# Substitutions in a nanobody designed against GrpE

The target is the protein GrpE from Lachnospiraceae: MKKKKTTMFDMGARSMAEKLLPVVDNFERAMLAAPADGEGKAFAEGITMIYNQMTKTLEDLGVKAIDCVGKEFDPNFHNAVMHIEDENLGENVVAEELLKGYMYKDTVLRHSMVKVAN

The starting nanobody, numbered sequentially along its chain, is: QVQLVESGGGSVQAGGSLRLSCAASGYTDGIYLTAWFRQAPGKGDERVAVIETGDGSTNYADSVKGRFTISQDNAKNTVYLQMNSLKPEDTALYYCASLYYDELGLPTFNWGQGTQVTVSS

Structure prediction before any mutation:
């Protein structure tokens, strides 16, 4: 009973978090497009503060980004959509994150979309 | 904005074949690659196949190599997944995604809704 109830709560939280990920992605894109100086800088800094608050809230709820760049490719956490040759990287190494993946607690919410070096 | 619509799913006996289509509409210029994914009940998503629009380069998951073939018809803005020698473990919702780089050089993914494939023993 108690385990079953906790599992149902986690399924609901997972579903909601999954639907929020595109919004998180769009905040990240907005921050990368933000001017570093000049007009709009103060607005961009405000957006960054909101993004940081949002990601902190998600982390407190168990939703955490997958750190993947520079690590060995692992199909349990990553989807390889591109392969490149880079003699400075080892074989089967994540060279670039194309889309950020997320965990919900100890399960994958969304796999990272990556370029893998051969 | 790019819209992706999958079709061609259905039910088939083990050993059978199906051909899925991923039709793109809207602002399709600049699609860099298209990938097929599948999600089986109770499992995470799996990247099945990728085709790069420019040079037609392909890559396949080990689980489907030799059985599935991805191809494209750029005149119709459509990518196909030919699935042969289907197994019950291929049962999943199949969906496509396209990658393009926006005006800032940032990767952007667009997703389809998916088409169901069911393979019975």
């Amino acid at each position: 009973m108690k385990k079953k109830k906790t599992t149902m709560f986690d399924m609901g939280a997972r579903s909601m978090a999954e639907k929020l990920l595109p919004v998180v992605d769009n905040f990240e894109r907005a921050m990368l497009a933000a001017p570093a100086d000049g007009e709009g800088k103060a607005f961009a800094e405000g957006i960054t503060m909101i993004y940081n608050q949002m990601t902190k809230t998600l982390e407190d709820l168990g939703v955490k980004a997958i750190d993947c760049v520079g690590k060995e490719f692992d199909p349990n956490f990553h989807n390889a959509v591109m392969h490149i040759e880079d003699e400075n990287l080892g074989e089967n190494v994540v060279a670039e994150e194309l889309l950020k993946g997320y965990m919900y607690k100890d399960t994958v919410l969304r796999h990272s979309m990556v370029k893998v070096a051969n | 904005q790019v819209q992706l619509v999958e079709s061609g799913g259905g039910s088939v006996q083990a050993g059978g074949s199906l051909r899925l289509s991923c039709a793109a509409s809207g602002y399709t210029d600049g699609i860099y690659l298209t990938a097929w994914f599948r999600q089986a009940p109770g499992k995470g998503d799996e990247r099945v196949a990728v085709i790069e629009t420019g040079d037609g380069s392909t890559n396949y998951a080990d689980s489907v190599k030799g059985r599935f073939t991805i191809s494209q018809d750029n005149a119709k803005n459509t990518v196909y997944l030919q699935m042969n020698s289907l197994k019950p473990e291929d049962t999943a919702l199949y969906y496509c995604a396209s990658l393009y780089y926006d005006e800032l050089g940032l990767p952007t993914f667009n997703w389809g809704q998916g088409t169901q494939v069911t393979v019975s023993s």

All structures and changes in binding described here are predictions, not measurements.

## Round 1: L104G and L106E

Taken together, L104G and L106E are predicted to disfavor binding strongly, so the starting design remains the incumbent. Both leucines lie in the binder's CDR3 and rest on a target helix, L104 against A33 and L106 against R29 and L32. Glycine removes one side chain and glutamate puts a charge near a hydrophobic residue. The variant has no reliable pose, and either change could be responsible.

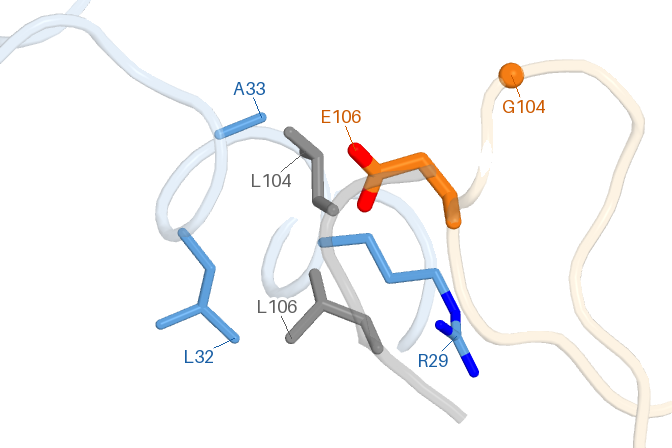
L104G and L106E laid onto the incumbent's pose near target R29, L32 and A33, with old side chains gray, new ones orange and target residues blue. Dashes in these pictures mark polar contacts in a single prediction; a bond that most other predictions lack is treated as absent in the text.

## Round 2: L33I

The L33I variant's modelled grip on the target is far looser than before. L33, in CDR1, lies against target M82, whereas the isoleucine variant cannot be placed with confidence. Isoleucine is just as hydrophobic but branches closer to the backbone, which suggests that shape matters here.

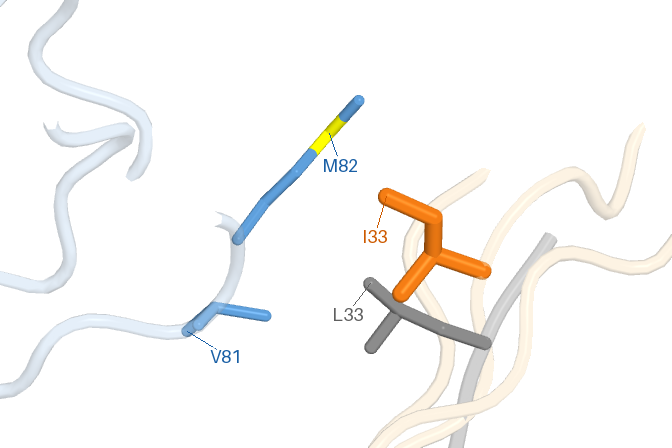
L33I beside target V81 and M82.

## Round 3: V50S and L106Y

The predicted affinity of the V50S/L106Y variant, set against the incumbent, comes out far behind. V50, in CDR2, covers target V81, and serine offers less nonpolar surface. Tyrosine may be too bulky for the place L106 occupies against target R29 and L32. No dependable pose emerges, and the two effects cannot be separated.

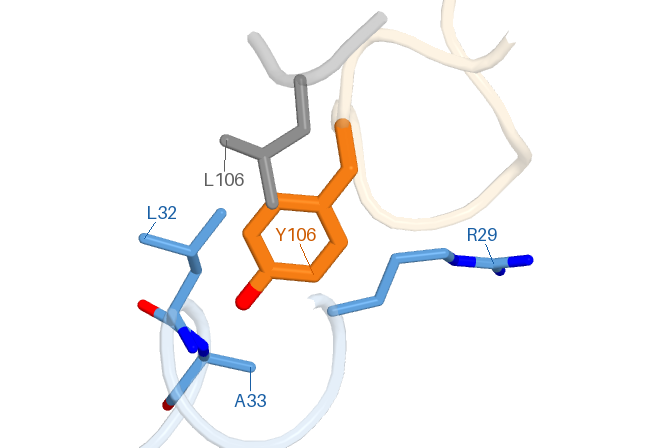
L106Y beside target R29, L32 and A33.

## Round 4: L104F

Taken on its own, L104F appears to disfavor binding in the prediction. Phenylalanine is hydrophobic, like the leucine that meets target A33, but its ring is larger and flat. The variant's position is uncertain, so contacts do not explain the loss.

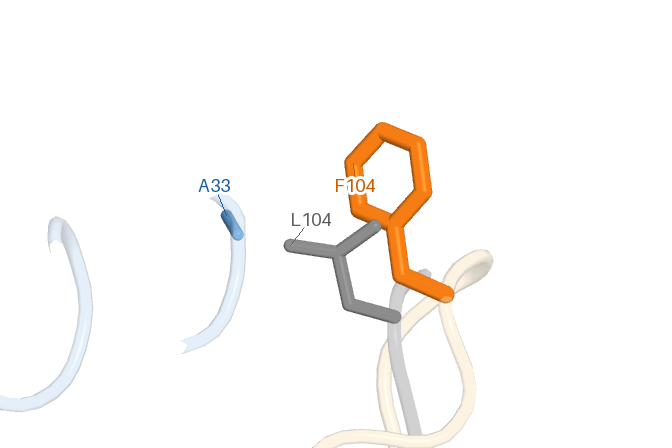
L104F beside target A33.

## Round 5: F109L

The F109L variant's computed grip is much looser than the incumbent's. F109, in CDR3, sits on a hydrophobic patch formed by the target's strand residues L98, L99 and M113. With leucine, no convincing complex forms. A smaller aliphatic side chain probably cannot cover what the ring does.

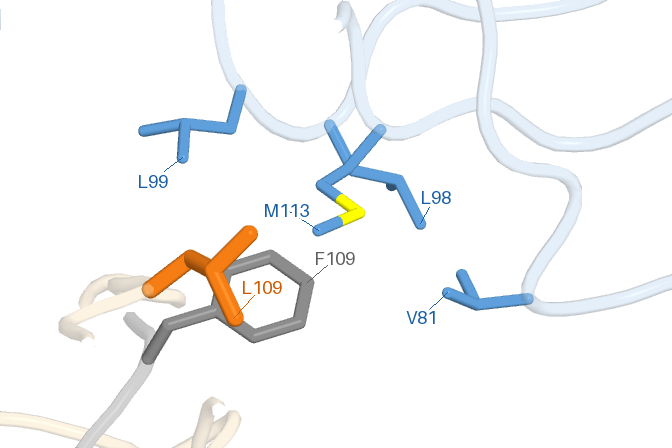
F109L among target V81, L98, L99 and M113.

## Round 6: N59T and L104G

In predicted affinity, the N59T/L104G variant falls far behind the incumbent. N59, in CDR2, hydrogen-bonds to target H83, which the shorter threonine may not reach. Glycine gives up the packing of L104 on target A33. The pose is unreliable, and this pair alone cannot assign the loss to either substitution.

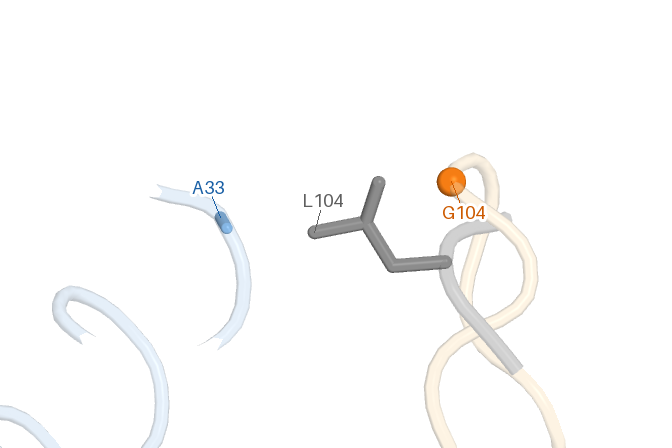
L104G, from the double variant, beside target A33.

## Round 7: L104G

By itself, L104G is predicted to disfavor binding strongly. Glycine has no side chain to set against target A33 and may make CDR3 more flexible, and no binding mode stands out. Since this substitution is enough for a large loss, rounds 1 and 6 say little about L106E or N59T.

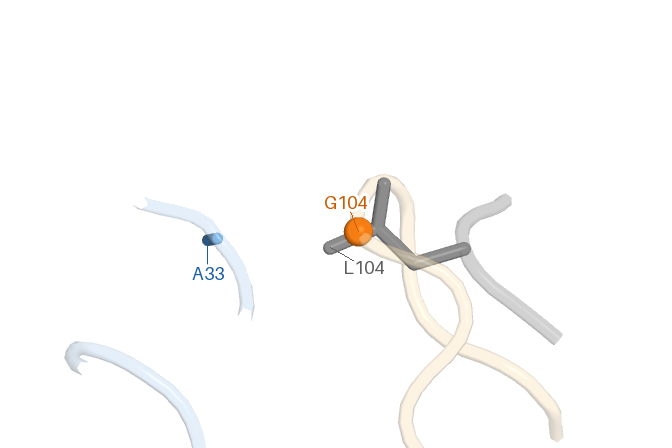
L104G beside target A33.

## Round 8: F109S

The F109S variant's grip is modelled as far looser than before. Small, polar serine replaces the ring that covers target L98, L99 and M113, and the nanobody finds no clear placement. As with leucine, lost hydrophobic coverage is the likely cause.

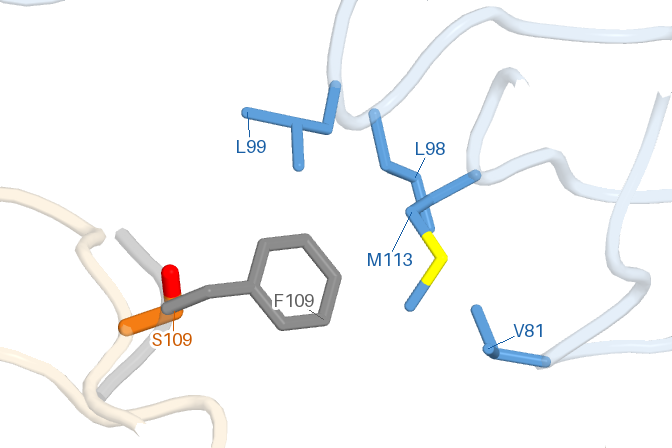
F109S laid onto the incumbent's pose among target V81, L98, L99 and M113.

## Round 9: F109Y

The computed affinity of the F109Y variant comes out well below the incumbent's, by a wide margin. Tyrosine keeps the ring and adds only a hydroxyl, yet yields no trustworthy pose. The patch at target L98, L99 and M113 may lack either room or a hydrogen-bond partner for that group.

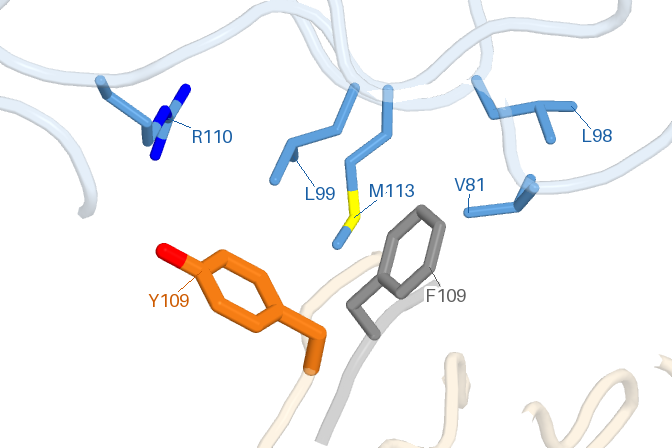
F109Y among target V81, L98, L99, R110 and M113.

## Round 10: L104K

Taken alone, L104K is expected to disfavor binding, though less severely than L104G. The pose is again uncertain. Lysine's methylene groups might partly replace leucine against target A33, but an alanine offers nothing to its charged tip.

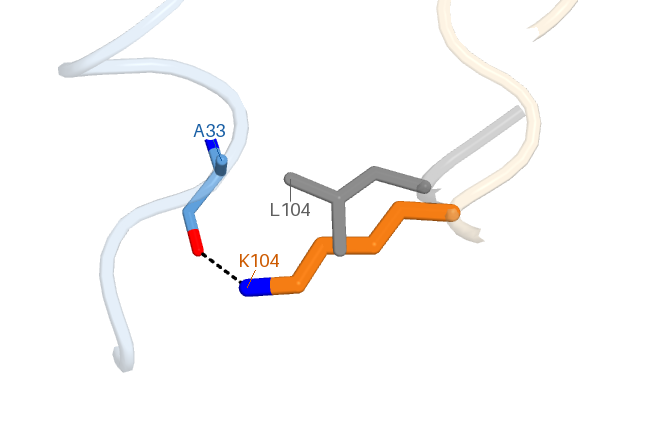
L104K beside target A33.

## Round 11: Y101K and P107L

The Y101K/P107L variant's predicted hold on the target is far looser than before. In CDR3, Y101 only grazes target M82 and L98, while P107 rests on target L98 and hydrogen-bonds through its backbone to target R29. Lysine adds a charge, and leucine removes proline's restraint on the loop. Either might account for the lack of a credible pose.

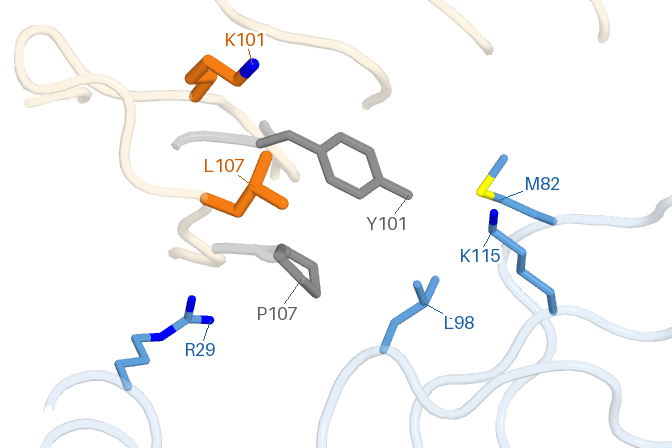
Y101K and P107L laid onto the incumbent's pose near target R29, M82, L98 and K115.

## Round 12: L104F and T108V

The predicted affinity of the L104F/T108V variant, set against the incumbent, comes out ahead, and both substitutions are carried forward. F104 lies against target A33, as leucine did. At CDR3 position 108, threonine's hydrogen bond to target R29 gives way to packing by valine, which has a similar shape with a methyl in place of the hydroxyl. Arginine's long hydrocarbon stem can suit such a nonpolar neighbor.

Because L104F alone scores a predicted loss in round 4, T108V makes the difference in this background. Whether valine also helps alongside the original L104 is untested.

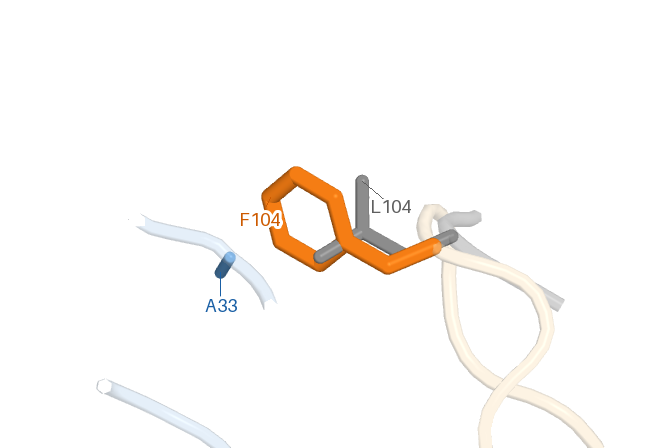
L104F, from the double variant, beside target A33.

## Round 13: Y32F

Taken on its own, Y32F appears strongly to disfavor binding in the model. This CDR1 residue lies against target M82 both as tyrosine and as phenylalanine. Only the hydroxyl is removed, and the contacts do not reveal why it matters.

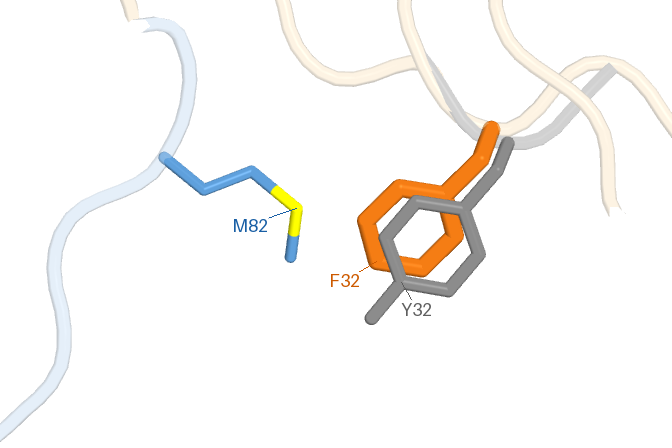
Y32F beside target M82.

## Round 14: L33A

The L33A variant's predicted grip is tighter than before, and it becomes the incumbent. Leucine presses on target M82, whereas alanine only brushes V81 and M82. The binder's E52, in CDR2, and its L99, in CDR3, now pack against M82, and E52 also hydrogen-bonds to the backbone of target H83. Framework residue F37 loses its contact with target N79.

The smaller side chain seems to make room for its neighbors to close around the methionine. That reading also fits round 2, where isoleucine keeps the bulk and changes its shape.

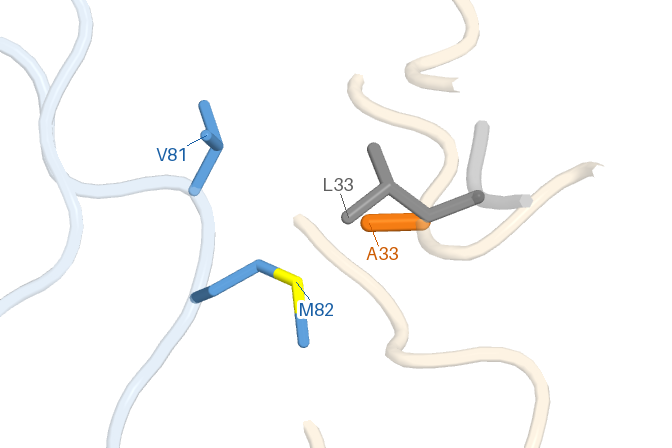
L33A beside target V81 and M82.

## Round 15: L99I and F109E

The modelled affinity of the L99I/F109E variant trails the incumbent's by far, with no reliable pose. Isoleucine reshapes the binder's new contact with target M82. Glutamate brings a charge to where F109 now covers target V81, L98, L99 and M113. Earlier losses at position 109 make F109E a plausible cause, but L99I may contribute.

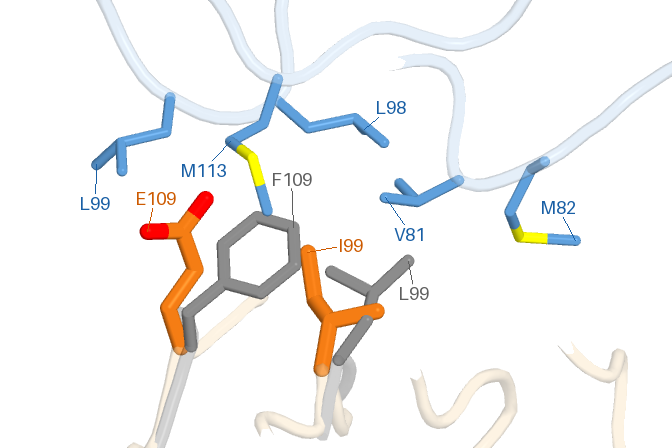
L99I and F109E laid onto the incumbent's pose near target V81, M82, L98, L99 and M113.

## Round 16: Y101S and L106I

Taken as a pair, Y101S and L106I are computed to disfavor binding strongly. Y101 is at this stage in only faint contact with target E96, L98 and K115, though its ring could support the loop. Isoleucine moves the branch of the side chain that fits against target R29 and L32. The variant cannot be confidently positioned, and neither effect is isolated.

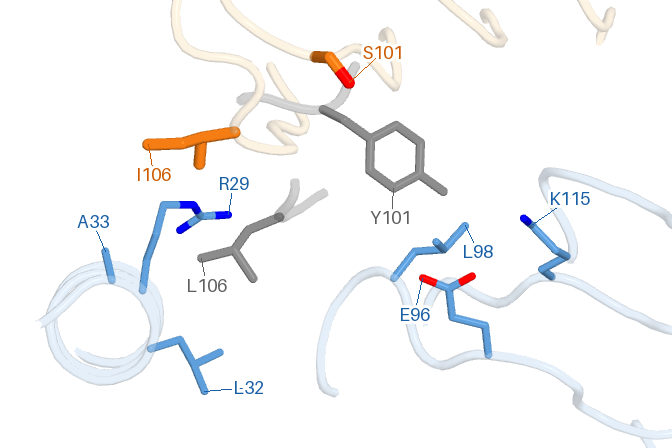
Y101S and L106I near target R29, L32, A33, E96, L98 and K115.

## Round 17: E52S and P107W

The E52S/P107W variant's expected grip is much looser than the incumbent's. Serine is probably too short to reproduce the packing of E52 on target M82 or its bond to the H83 backbone. Tryptophan puts a large double ring where compact P107 meets target L98. No dependable pose results, and the loss may come from either.

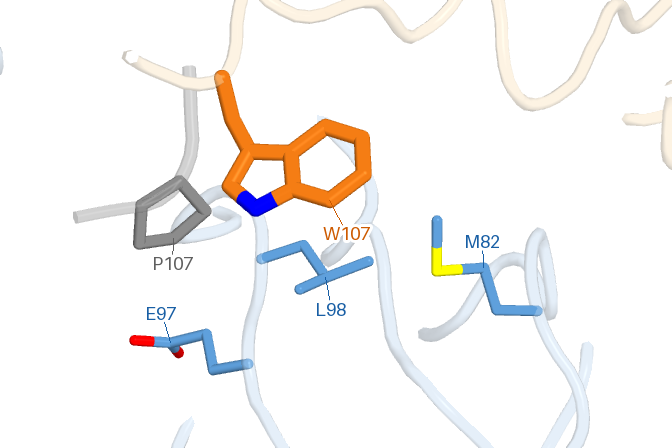
P107W near target M82, E97 and L98.

## Round 18: P107L

The predicted affinity of the P107L variant, set against the incumbent, comes out far behind. Leucine could in principle pack on target L98 as proline does, yet the variant has no clear pose. Together with rounds 11 and 17, this suggests that proline's compact ring helps hold CDR3 in shape.

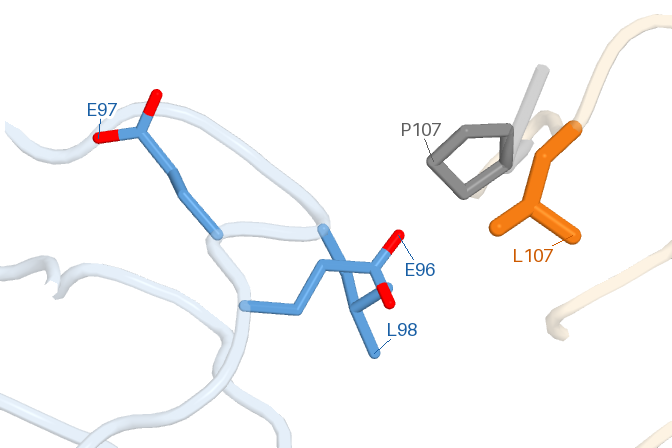
P107L near target E96, E97 and L98.

## The resulting design

The best design is the round 14 variant, carrying L33A, L104F and T108V: QVQLVESGGGSVQAGGSLRLSCAASGYTDGIYATAWFRQAPGKGDERVAVIETGDGSTNYADSVKGRFTISQDNAKNTVYLQMNSLKPEDTALYYCASLYYDEFGLPVFNWGQGTQVTVSS

It is predicted to bind far better than the starting nanobody, although confidence in its modelled interface is only moderate.

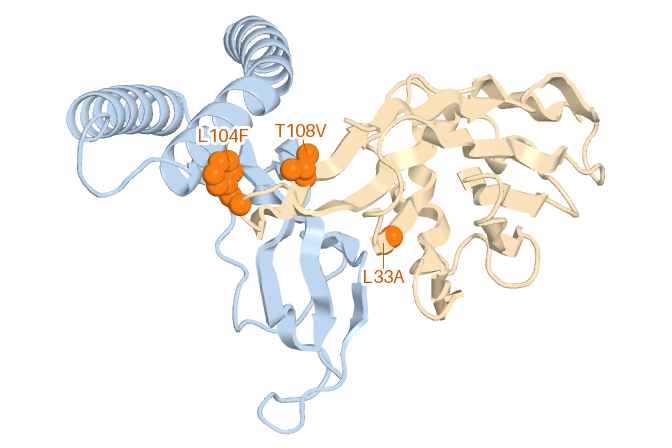
The final complex, with the target pale blue, the binder pale orange and the side chains that differ from the start as orange spheres.

## What the predictions favor against GrpE

On the target's hydrophobic patch of V81, L98, L99 and M113, the predictions favor phenylalanine at binder position 109, over leucine, serine and even tyrosine. Proline is preferred at 107, against target L98. Framework residues F37 and W111 add packing on target M113, while R47 meets target N79 and hydrogen-bonds to the A80 backbone, though these three are never varied.

Around target M82, the models favor a small alanine at binder position 33, with Y32, E52 and L99 supplying the packing and V50 covering target V81. Position 32 should keep its hydroxyl.

Along the helix bearing target R29, L32 and A33, the favored surface is largely nonpolar: F104 combined with V108, and L106 between them. The binder's D102 adds a salt bridge to R29 in the final model. Positions 50, 52, 59, 99, 101 and 106 change only in pairs, so their individual needs remain uncertain.

The predictions argue against glycine or lysine at 104, phenylalanine there without V108, isoleucine at 33, and replacing F109 or P107. They also discourage assuming that a conservative substitution is safe, since L33I, Y32F and F109Y each bring a large predicted loss.